# A nanobody interface on a CheW-like domain-containing protein

The nanobody covered a surface of its target, a CheW-like domain-containing protein from candidate division NC10, made of strands, a short helical stretch and the N-terminal loop. Hydrophobic side chains lay there among acidic ones.

Target sequence: MMADPLALEVLCFRLGGILWGIEAEQVDRIARPEETLDDPLLDPARVLGVAPRDSTSGQRLLLRPGAARVVLPVDEILDLVSLSTNDLAALPPLIAGALPDERIWGVGKMGDEVLLLLDVATLCGAKTQAGDMAGREEG

Starting nanobody: QVQLQESGGGLVQPGGSLRLSCAASGDTSDIYLEGWYRQSPGKQRELVATILNDYPFNHVYSVKGRFTISRENAKNAWYLQMNSLKPEDTGVYYCHARLRGRPDSWGQGTQVTVSS

In silico complex, binder last:
Amino acid sequence: MMADPLALEVLCFRLGGILWGIEAEQVDRIARPEETLDDPLLDPARVLGVAPRDSTSGQRLLLRPGAARVVLPVDEILDLVSLSTNDLAALPPLIAGALPDERIWGVGKMGDEVLLLLDVATLCGAKTQAGDMAGREEG
Amino acid sequence: QVQLQESGGGLVQPGGSLRLSCAASGDTSDIYLEGWYRQSPGKQRELVATILNDYPFNHVYSVKGRFTISRENAKNAWYLQMNSLKPEDTGVYYCHARLRGRPDSWGQGTQVTVSS
């Protein structure tokens, strides 16, 4: 008996009409629907360039990019999948050139479906830079 | 280190039920994923169900609606409730924990046999 040490456990979710994946290790938890959260809330439009499609039934992920937690609203949590190295690929060059930054590190294959694999650490770095510039109040 | 111990396996007739239990001991603070795998004779091990921080997932289509994974927060334990058992569910069932920054932990396995 052995686990595949290279298998990546990925939480799959839909946001802005796109199928996304995040490594399960970077997910602190899935928030309960009525839960009050004090952690910083990410704006998907600012950090990923997408708008949630169904905010009335949206769910929230608490992500741990490091010591701190952040909240990402999503449209729907779909599945937790185990991806082997055969299920992972680099972004195609045309798609990589179309993205505004490097928050997406690859694609995952799930039968006929494709996940965009999100780098949570890079996501939080961009928010920190935006908040720092706003906080300086340049005269 | 984390040690995992399964219980609750056995012989059951088709249509019957079993509840598997996994007890975790040791330093469990880094566990982020709890689960159950199974291995039938002559087949590859497959992931049956997992829990990510109290959020359960089922991973085998043929067991959808029949198996339920759950966690008891106070006891460092998780369970697999198996209903409407079929002969194809026969195999060795292993509990599994994935830990942040440490190797995975596995139980020794418990035999489930579904036969007339």

All structures and outcomes were computed rather than measured, each effect coming from a comparison of predicted interfaces.

The binder's CDR2 loop set L52, Y55 and F57 against a largely hydrophobic patch that included target L11, V27, I30, I77 and L80. CDR1 and CDR3 reached the target's acidic E9 and E25. Each round made substitutions in the working design, the best nanobody up to that point, and was judged against it.

## The hydrophobic patch and its borders

Round 1 changed F to I at position 57 and R to Y at position 98, and predicted binding was greatly reduced. Binder F57 had rested on target L11, I77, D79 and L80, while binder R98 formed a salt bridge with target E9 and a hydrogen bond to the A7 backbone. The variant could not be placed reliably, so the lost ring and lost charge were only plausible causes.

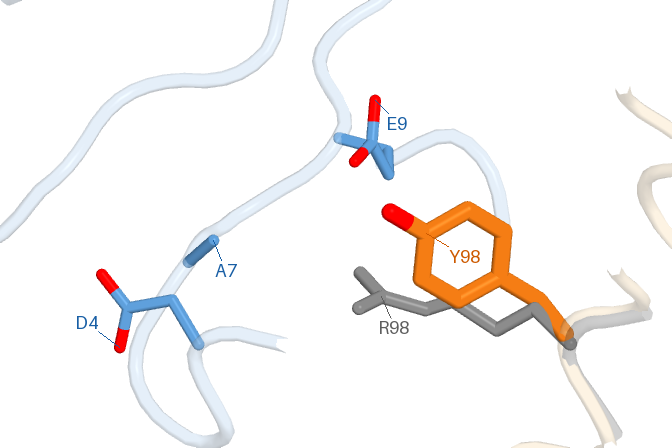
R to Y at position 98, overlaid on the earlier pose, with the old side chain gray, the new one orange and target D4, A7 and E9 blue. Dashes in these pictures mark polar contacts in a single prediction; the text follows the consensus of the predictions, so the two can differ.

In round 2, Y to S at position 32 with F to M at position 57 was predicted to be very harmful. Binder Y32, in CDR1, had lain against the target's helical A24 and E25. No dependable pose emerged, but small serine and flexible methionine may have covered less surface than the rings they replaced.

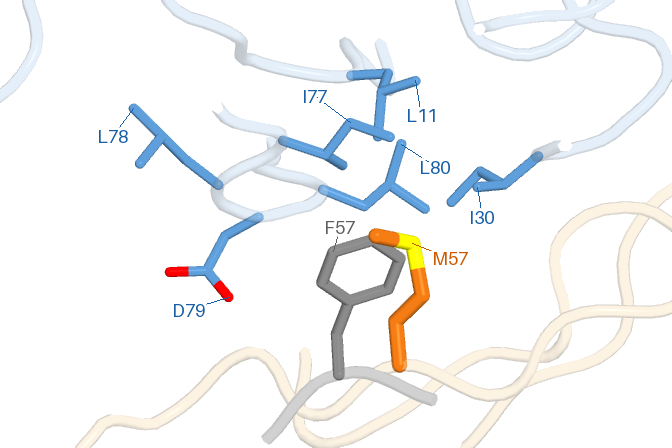
F to M at position 57, near target L11, I77, D79 and L80.

Round 3 introduced Y to K at position 55 and H to M at position 59, which sharply reduced predicted binding. Binder Y55 had contacted target I30 and I77, and binder H59 had hydrogen-bonded to the backbone of target L80. The new arrangement was uncertain, though a charged lysine would suit isoleucines poorly and methionine could not readily replace that bond.

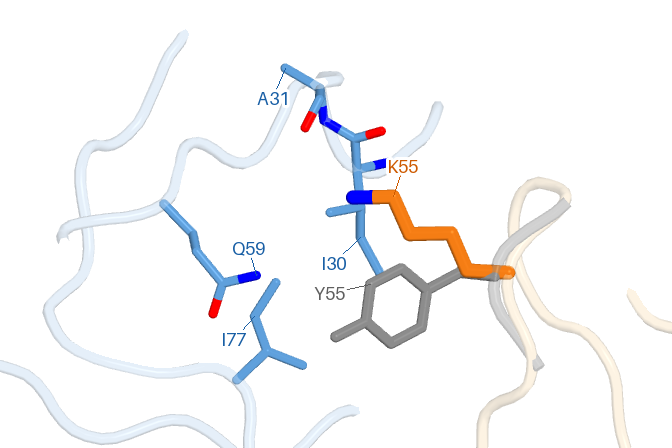
Y to K at position 55, overlaid on the earlier pose beside target I30, Q59 and I77.

For L to Y at position 52 and F to R at position 57, in round 4, predicted binding was again much reduced. Binder L52 had nestled among target L11, A24 and V27. Added bulk and charge could have disrupted this nonpolar region, although there was no trustworthy pose to confirm it.

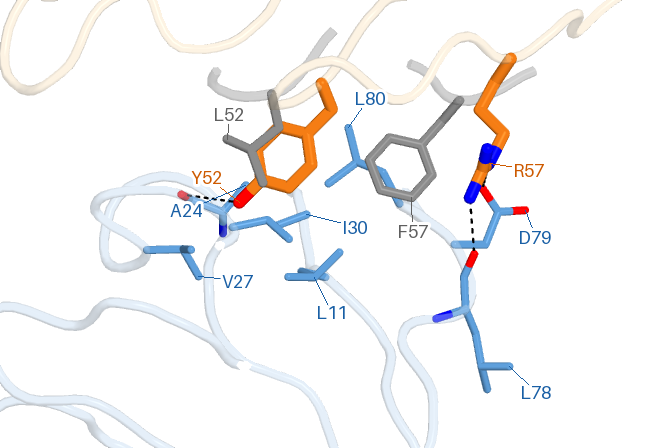
L to Y at position 52 and F to R at position 57, with target L11, A24, V27 and L80.

## The acidic residues and the adjoining strands

Round 5 paired F to W at position 57 with R to W at position 100 and was predicted to be strongly harmful. Binder R100, in CDR3, had hydrogen-bonded to the backbone of target E25 and V27, despite lying near the like-charged target R64. The variant had no clear placement, and either tryptophan may have been too large.

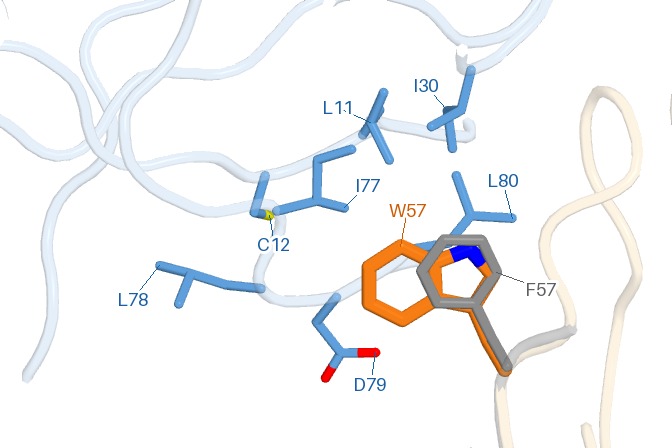
F to W at position 57, overlaid on the earlier pose among target L11, I77, D79 and L80.

Round 6 changed R to L at position 98 and R to I at position 100, with a large reduction in predicted binding. These arginines had met target E9 and E25, respectively. New contacts could not be assigned, but aliphatic side chains offer neither salt bridges nor hydrogen bonds to such a polar surface.

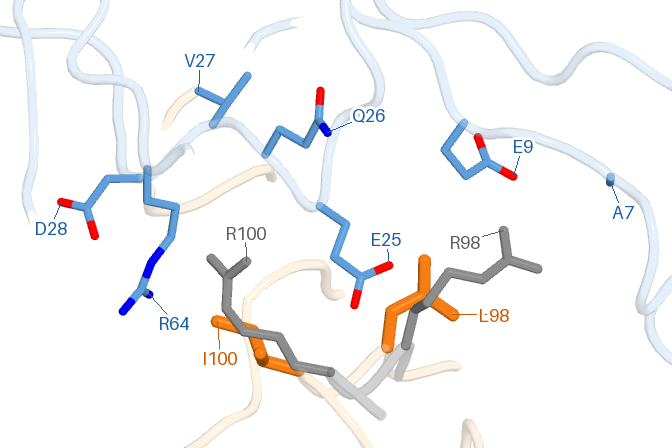
R to L at position 98 and R to I at position 100, overlaid on the earlier pose near target A7, E9, E25 and R64.

In round 7, L to V at position 33 and R to T at position 100 reduced predicted binding, though less severely. Binder L33, in CDR1, had touched target E9 and L80, whereas valine reached only L80. Threonine stayed against target E25 without arginine's backbone hydrogen bonds. Binder L52 gained contact with target L80 and the binder's G101 gained a backbone hydrogen bond with target E25, apparently too little to compensate.

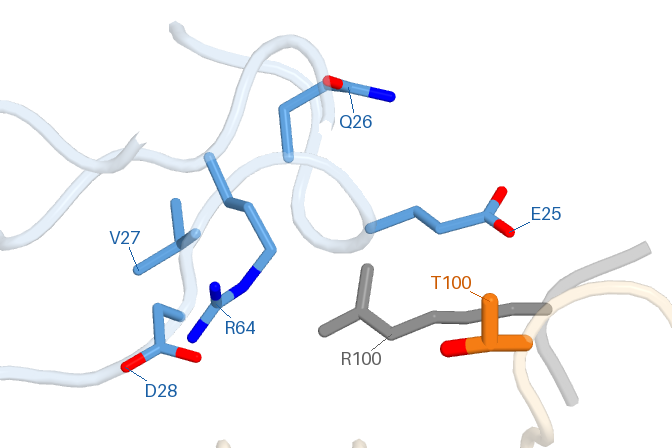
R to T at position 100, with target E25, V27 and R64.

Round 8 combined R to N at position 100 with G to E at position 101, and predicted binding was heavily reduced. Binder G101 had only grazed target E25. The pose was unresolved, but a glutamate there might have repelled E25 just as the neighbouring arginine's bonds were removed.

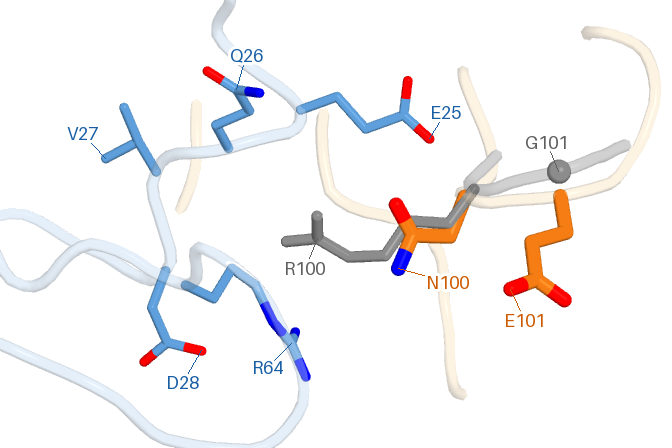
R to N at position 100 and G to E at position 101, overlaid on the earlier pose by target E25, D28 and R64.

T to W at position 50 and L to W at position 52, in round 9, were predicted to be very harmful. Binder T50 had made marginal contact with target L80, while binder L52 sat against target L11, A24 and V27. Crowding within CDR2 was a reasonable inference, though the complex could not be modelled convincingly.

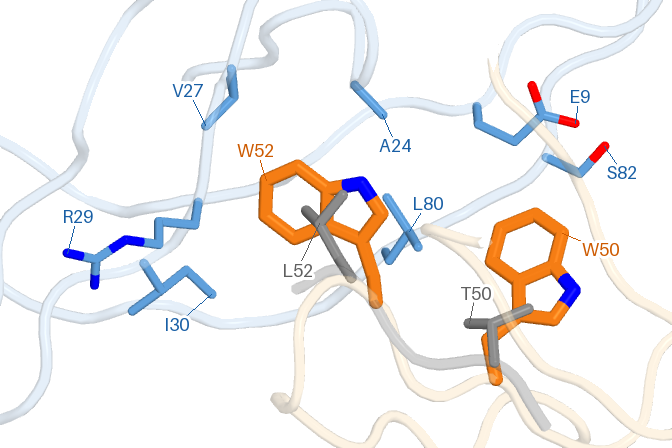
T to W at position 50 and L to W at position 52, with target A24, V27 and L80.

Round 10 made Y to H at position 32 and F to Y at position 57, greatly reducing predicted binding. Both positions remained aromatic, yet no reliable pose was found. Histidine may have covered target A24 and E25 less well, or the added hydroxyl may have fitted poorly near target L11 and I77.

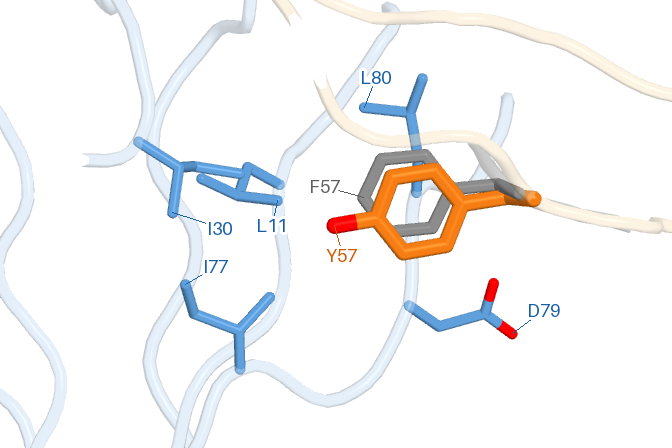
F to Y at position 57, overlaid on the earlier pose near target L11, I77 and L80.

With T to D at position 50 and R to Q at position 100, round 11 was predicted to be highly harmful. It put an acid near the nonpolar target L80 and removed the arginine bonded to target E25 and V27. The geometry was uncertain, and an unpaired charge at position 50 was one possible cost.

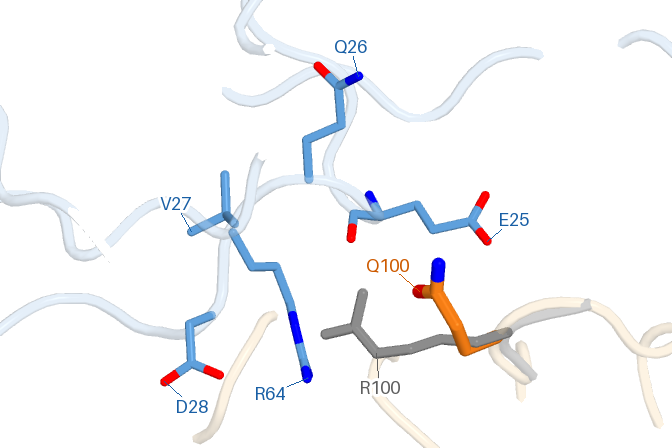
R to Q at position 100, overlaid on the earlier pose beside target E25, V27 and R64.

Round 12 changed Y to M at position 32 and F to H at position 57. Predicted binding was sharply reduced, with no credible placement. The pair removed the ring beside target A24 and E25 and offered the hydrophobic patch a smaller, more polar one, either of which could have loosened the fit.

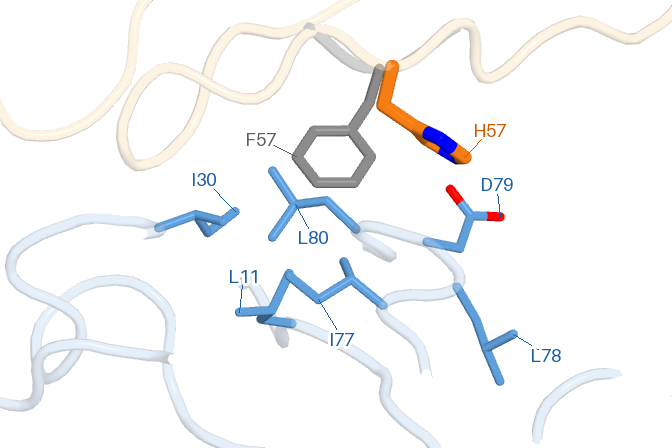
F to H at position 57, overlaid on the earlier pose among target L11, I77 and L80.

In round 13, L to R at position 33 with R to F at position 100 greatly reduced predicted binding. Arginine might have paired with target E9, but would also have bordered the hydrophobic target L80, and phenylalanine offered target E25 no polar partner. Without a dependable pose, these explanations remained tentative.

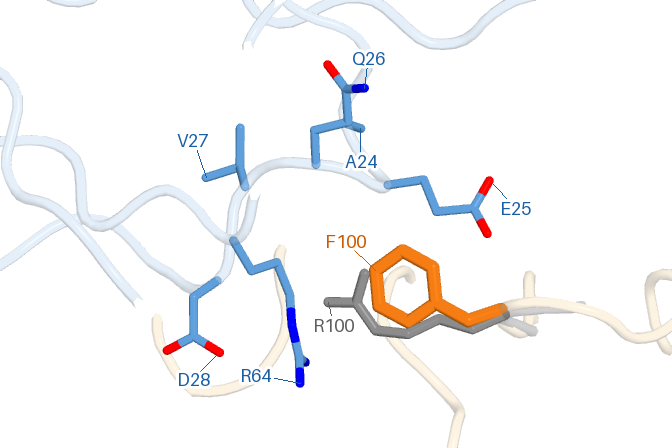
R to F at position 100, overlaid on the earlier pose near target E25, V27 and R64.

Round 14 paired E to M at position 34 with R to S at position 100, and predicted binding was improved. Serine touched and hydrogen-bonded to target E25 without holding a positive charge near target R64. That relief may have outweighed losing the bond to target V27 and the contact between binder L52 and target L11, but it could not be the whole explanation, since other uncharged replacements had appeared in poorer variants. Binder position 34 made no consistent target contact before or after, although an indirect contribution was possible. Both substitutions entered the working design, which until then had been the starting nanobody.

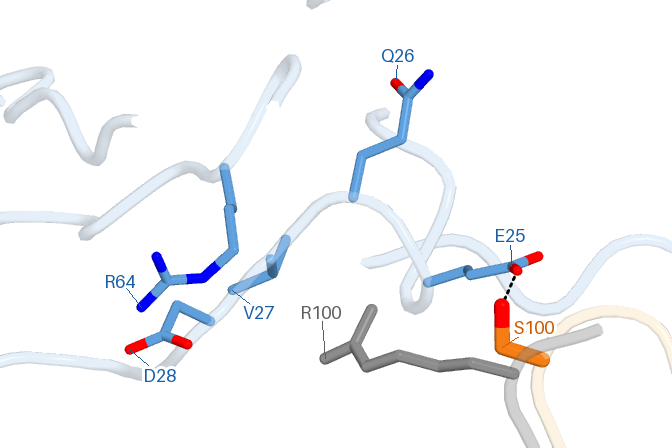
R to S at position 100, with target E25, V27 and R64.

## The strand surface under CDR1 and CDR2

Round 15 introduced F to L at position 57 and R to H at position 98, a pair predicted to be very harmful. The variant's position on the target was unclear. Leucine lacked the flat ring that had met target L11, I77, D79 and L80, and the shorter, mostly neutral histidine was unlikely to preserve the salt bridge to target E9.

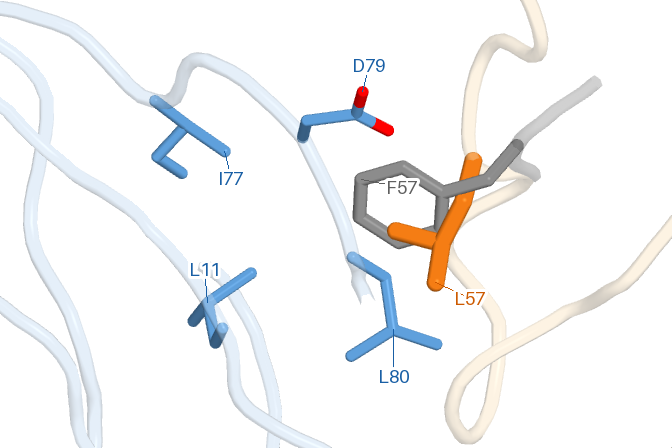
F to L at position 57, overlaid on the earlier pose with target L11, I77, D79 and L80.

After N to D at position 53 and F to Y at position 57, in round 16, predicted binding was far reduced. Binder N53 had hydrogen-bonded to the backbone of target D28 and leaned on R29. Aspartate lacks asparagine's hydrogen-bond donor, but with no reliable pose, and tyrosine again at position 57, the cause stayed open.

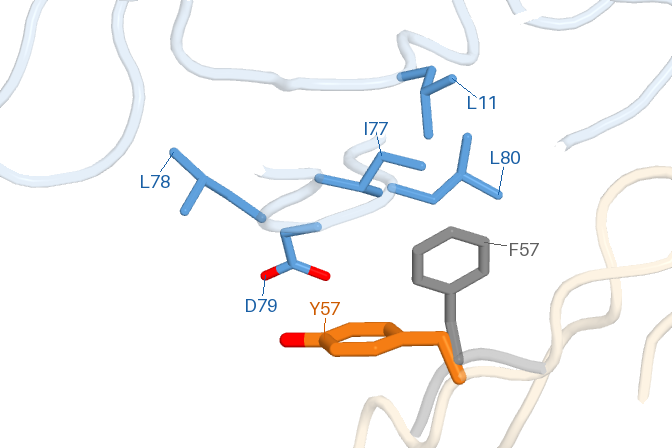
F to Y at position 57, overlaid on the earlier pose beside target L11, I77, D79 and L80.

Round 17 combined L to V at position 33 with D to S at position 104 and was predicted to be helpful. Valine this time kept contact with both target E9 and L80. Binder Y32 gained contact with target E9 and binder L52 with target L11 and A24, while binder N53 lost its contact with target R29. Neither residue at position 104, in CDR3, touched the target consistently. The loops may have settled differently, or shedding an acid may have suited this acidic surface. Because the same valine appeared in round 7, its effect may have depended on the accompanying substitutions. Both changes were kept.

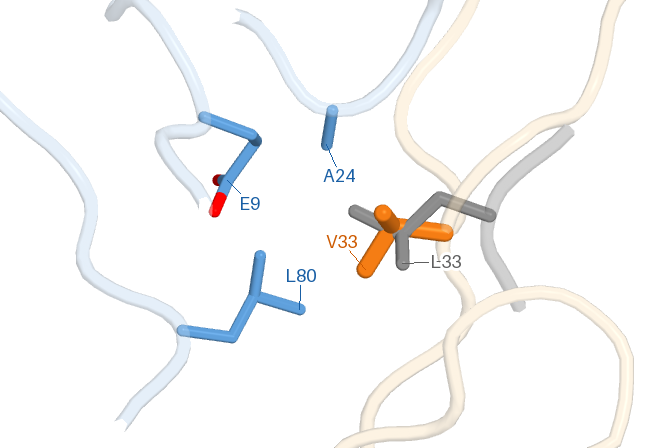
L to V at position 33, with target E9, A24 and L80.

## The whole interface

The round 17 nanobody was the best overall, carrying M34 and S100 from round 14 together with V33 and S104. Its predicted binding was greatly improved over the start, and its interface was modelled with moderate confidence.

Final nanobody: QVQLQESGGGLVQPGGSLRLSCAASGDTSDIYVMGWYRQSPGKQRELVATILNDYPFNHVYSVKGRFTISRENAKNAWYLQMNSLKPEDTGVYYCHARLSGRPSSWGQGTQVTVSS

In this model, binder Y55 also hydrogen-bonded to target Q59, and binder R98 to the backbone of target P5. The binder's framework residues R45, Y94 and W106 lay against target M1.

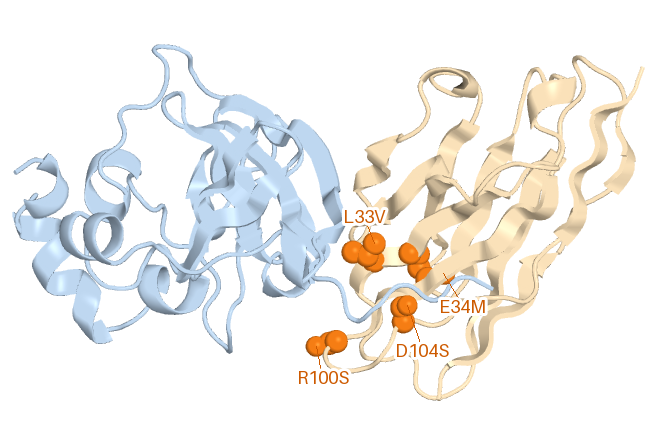
The final complex, with the target pale blue, the binder pale orange and the side chains that differ from the start as orange spheres.

Because substitutions always came in pairs, preferences at single positions remained inferences. On the target's hydrophobic patch, the predictions favored keeping binder L52, Y55 and F57, a medium aliphatic side chain and two aromatic rings. Every variant lacking F57 fared much worse, even with a similar residue in its place. Around the patch, they favored binder Y32 against the target helix, the N53 amide at the backbone of target D28, and the positive R98 opposite target E9.

The best predicted combination also had a compact hydrophobic residue at binder position 33, a small hydrogen-bonding serine at position 100 near target E25 and R64, and neutral residues replacing the acids at positions 34 and 104. The predictions argued against bulky rings at binder positions 50, 52 and 100, charged side chains on the hydrophobic patch, new acids beside target E25 or D28, and loss of the salt bridge to target E9.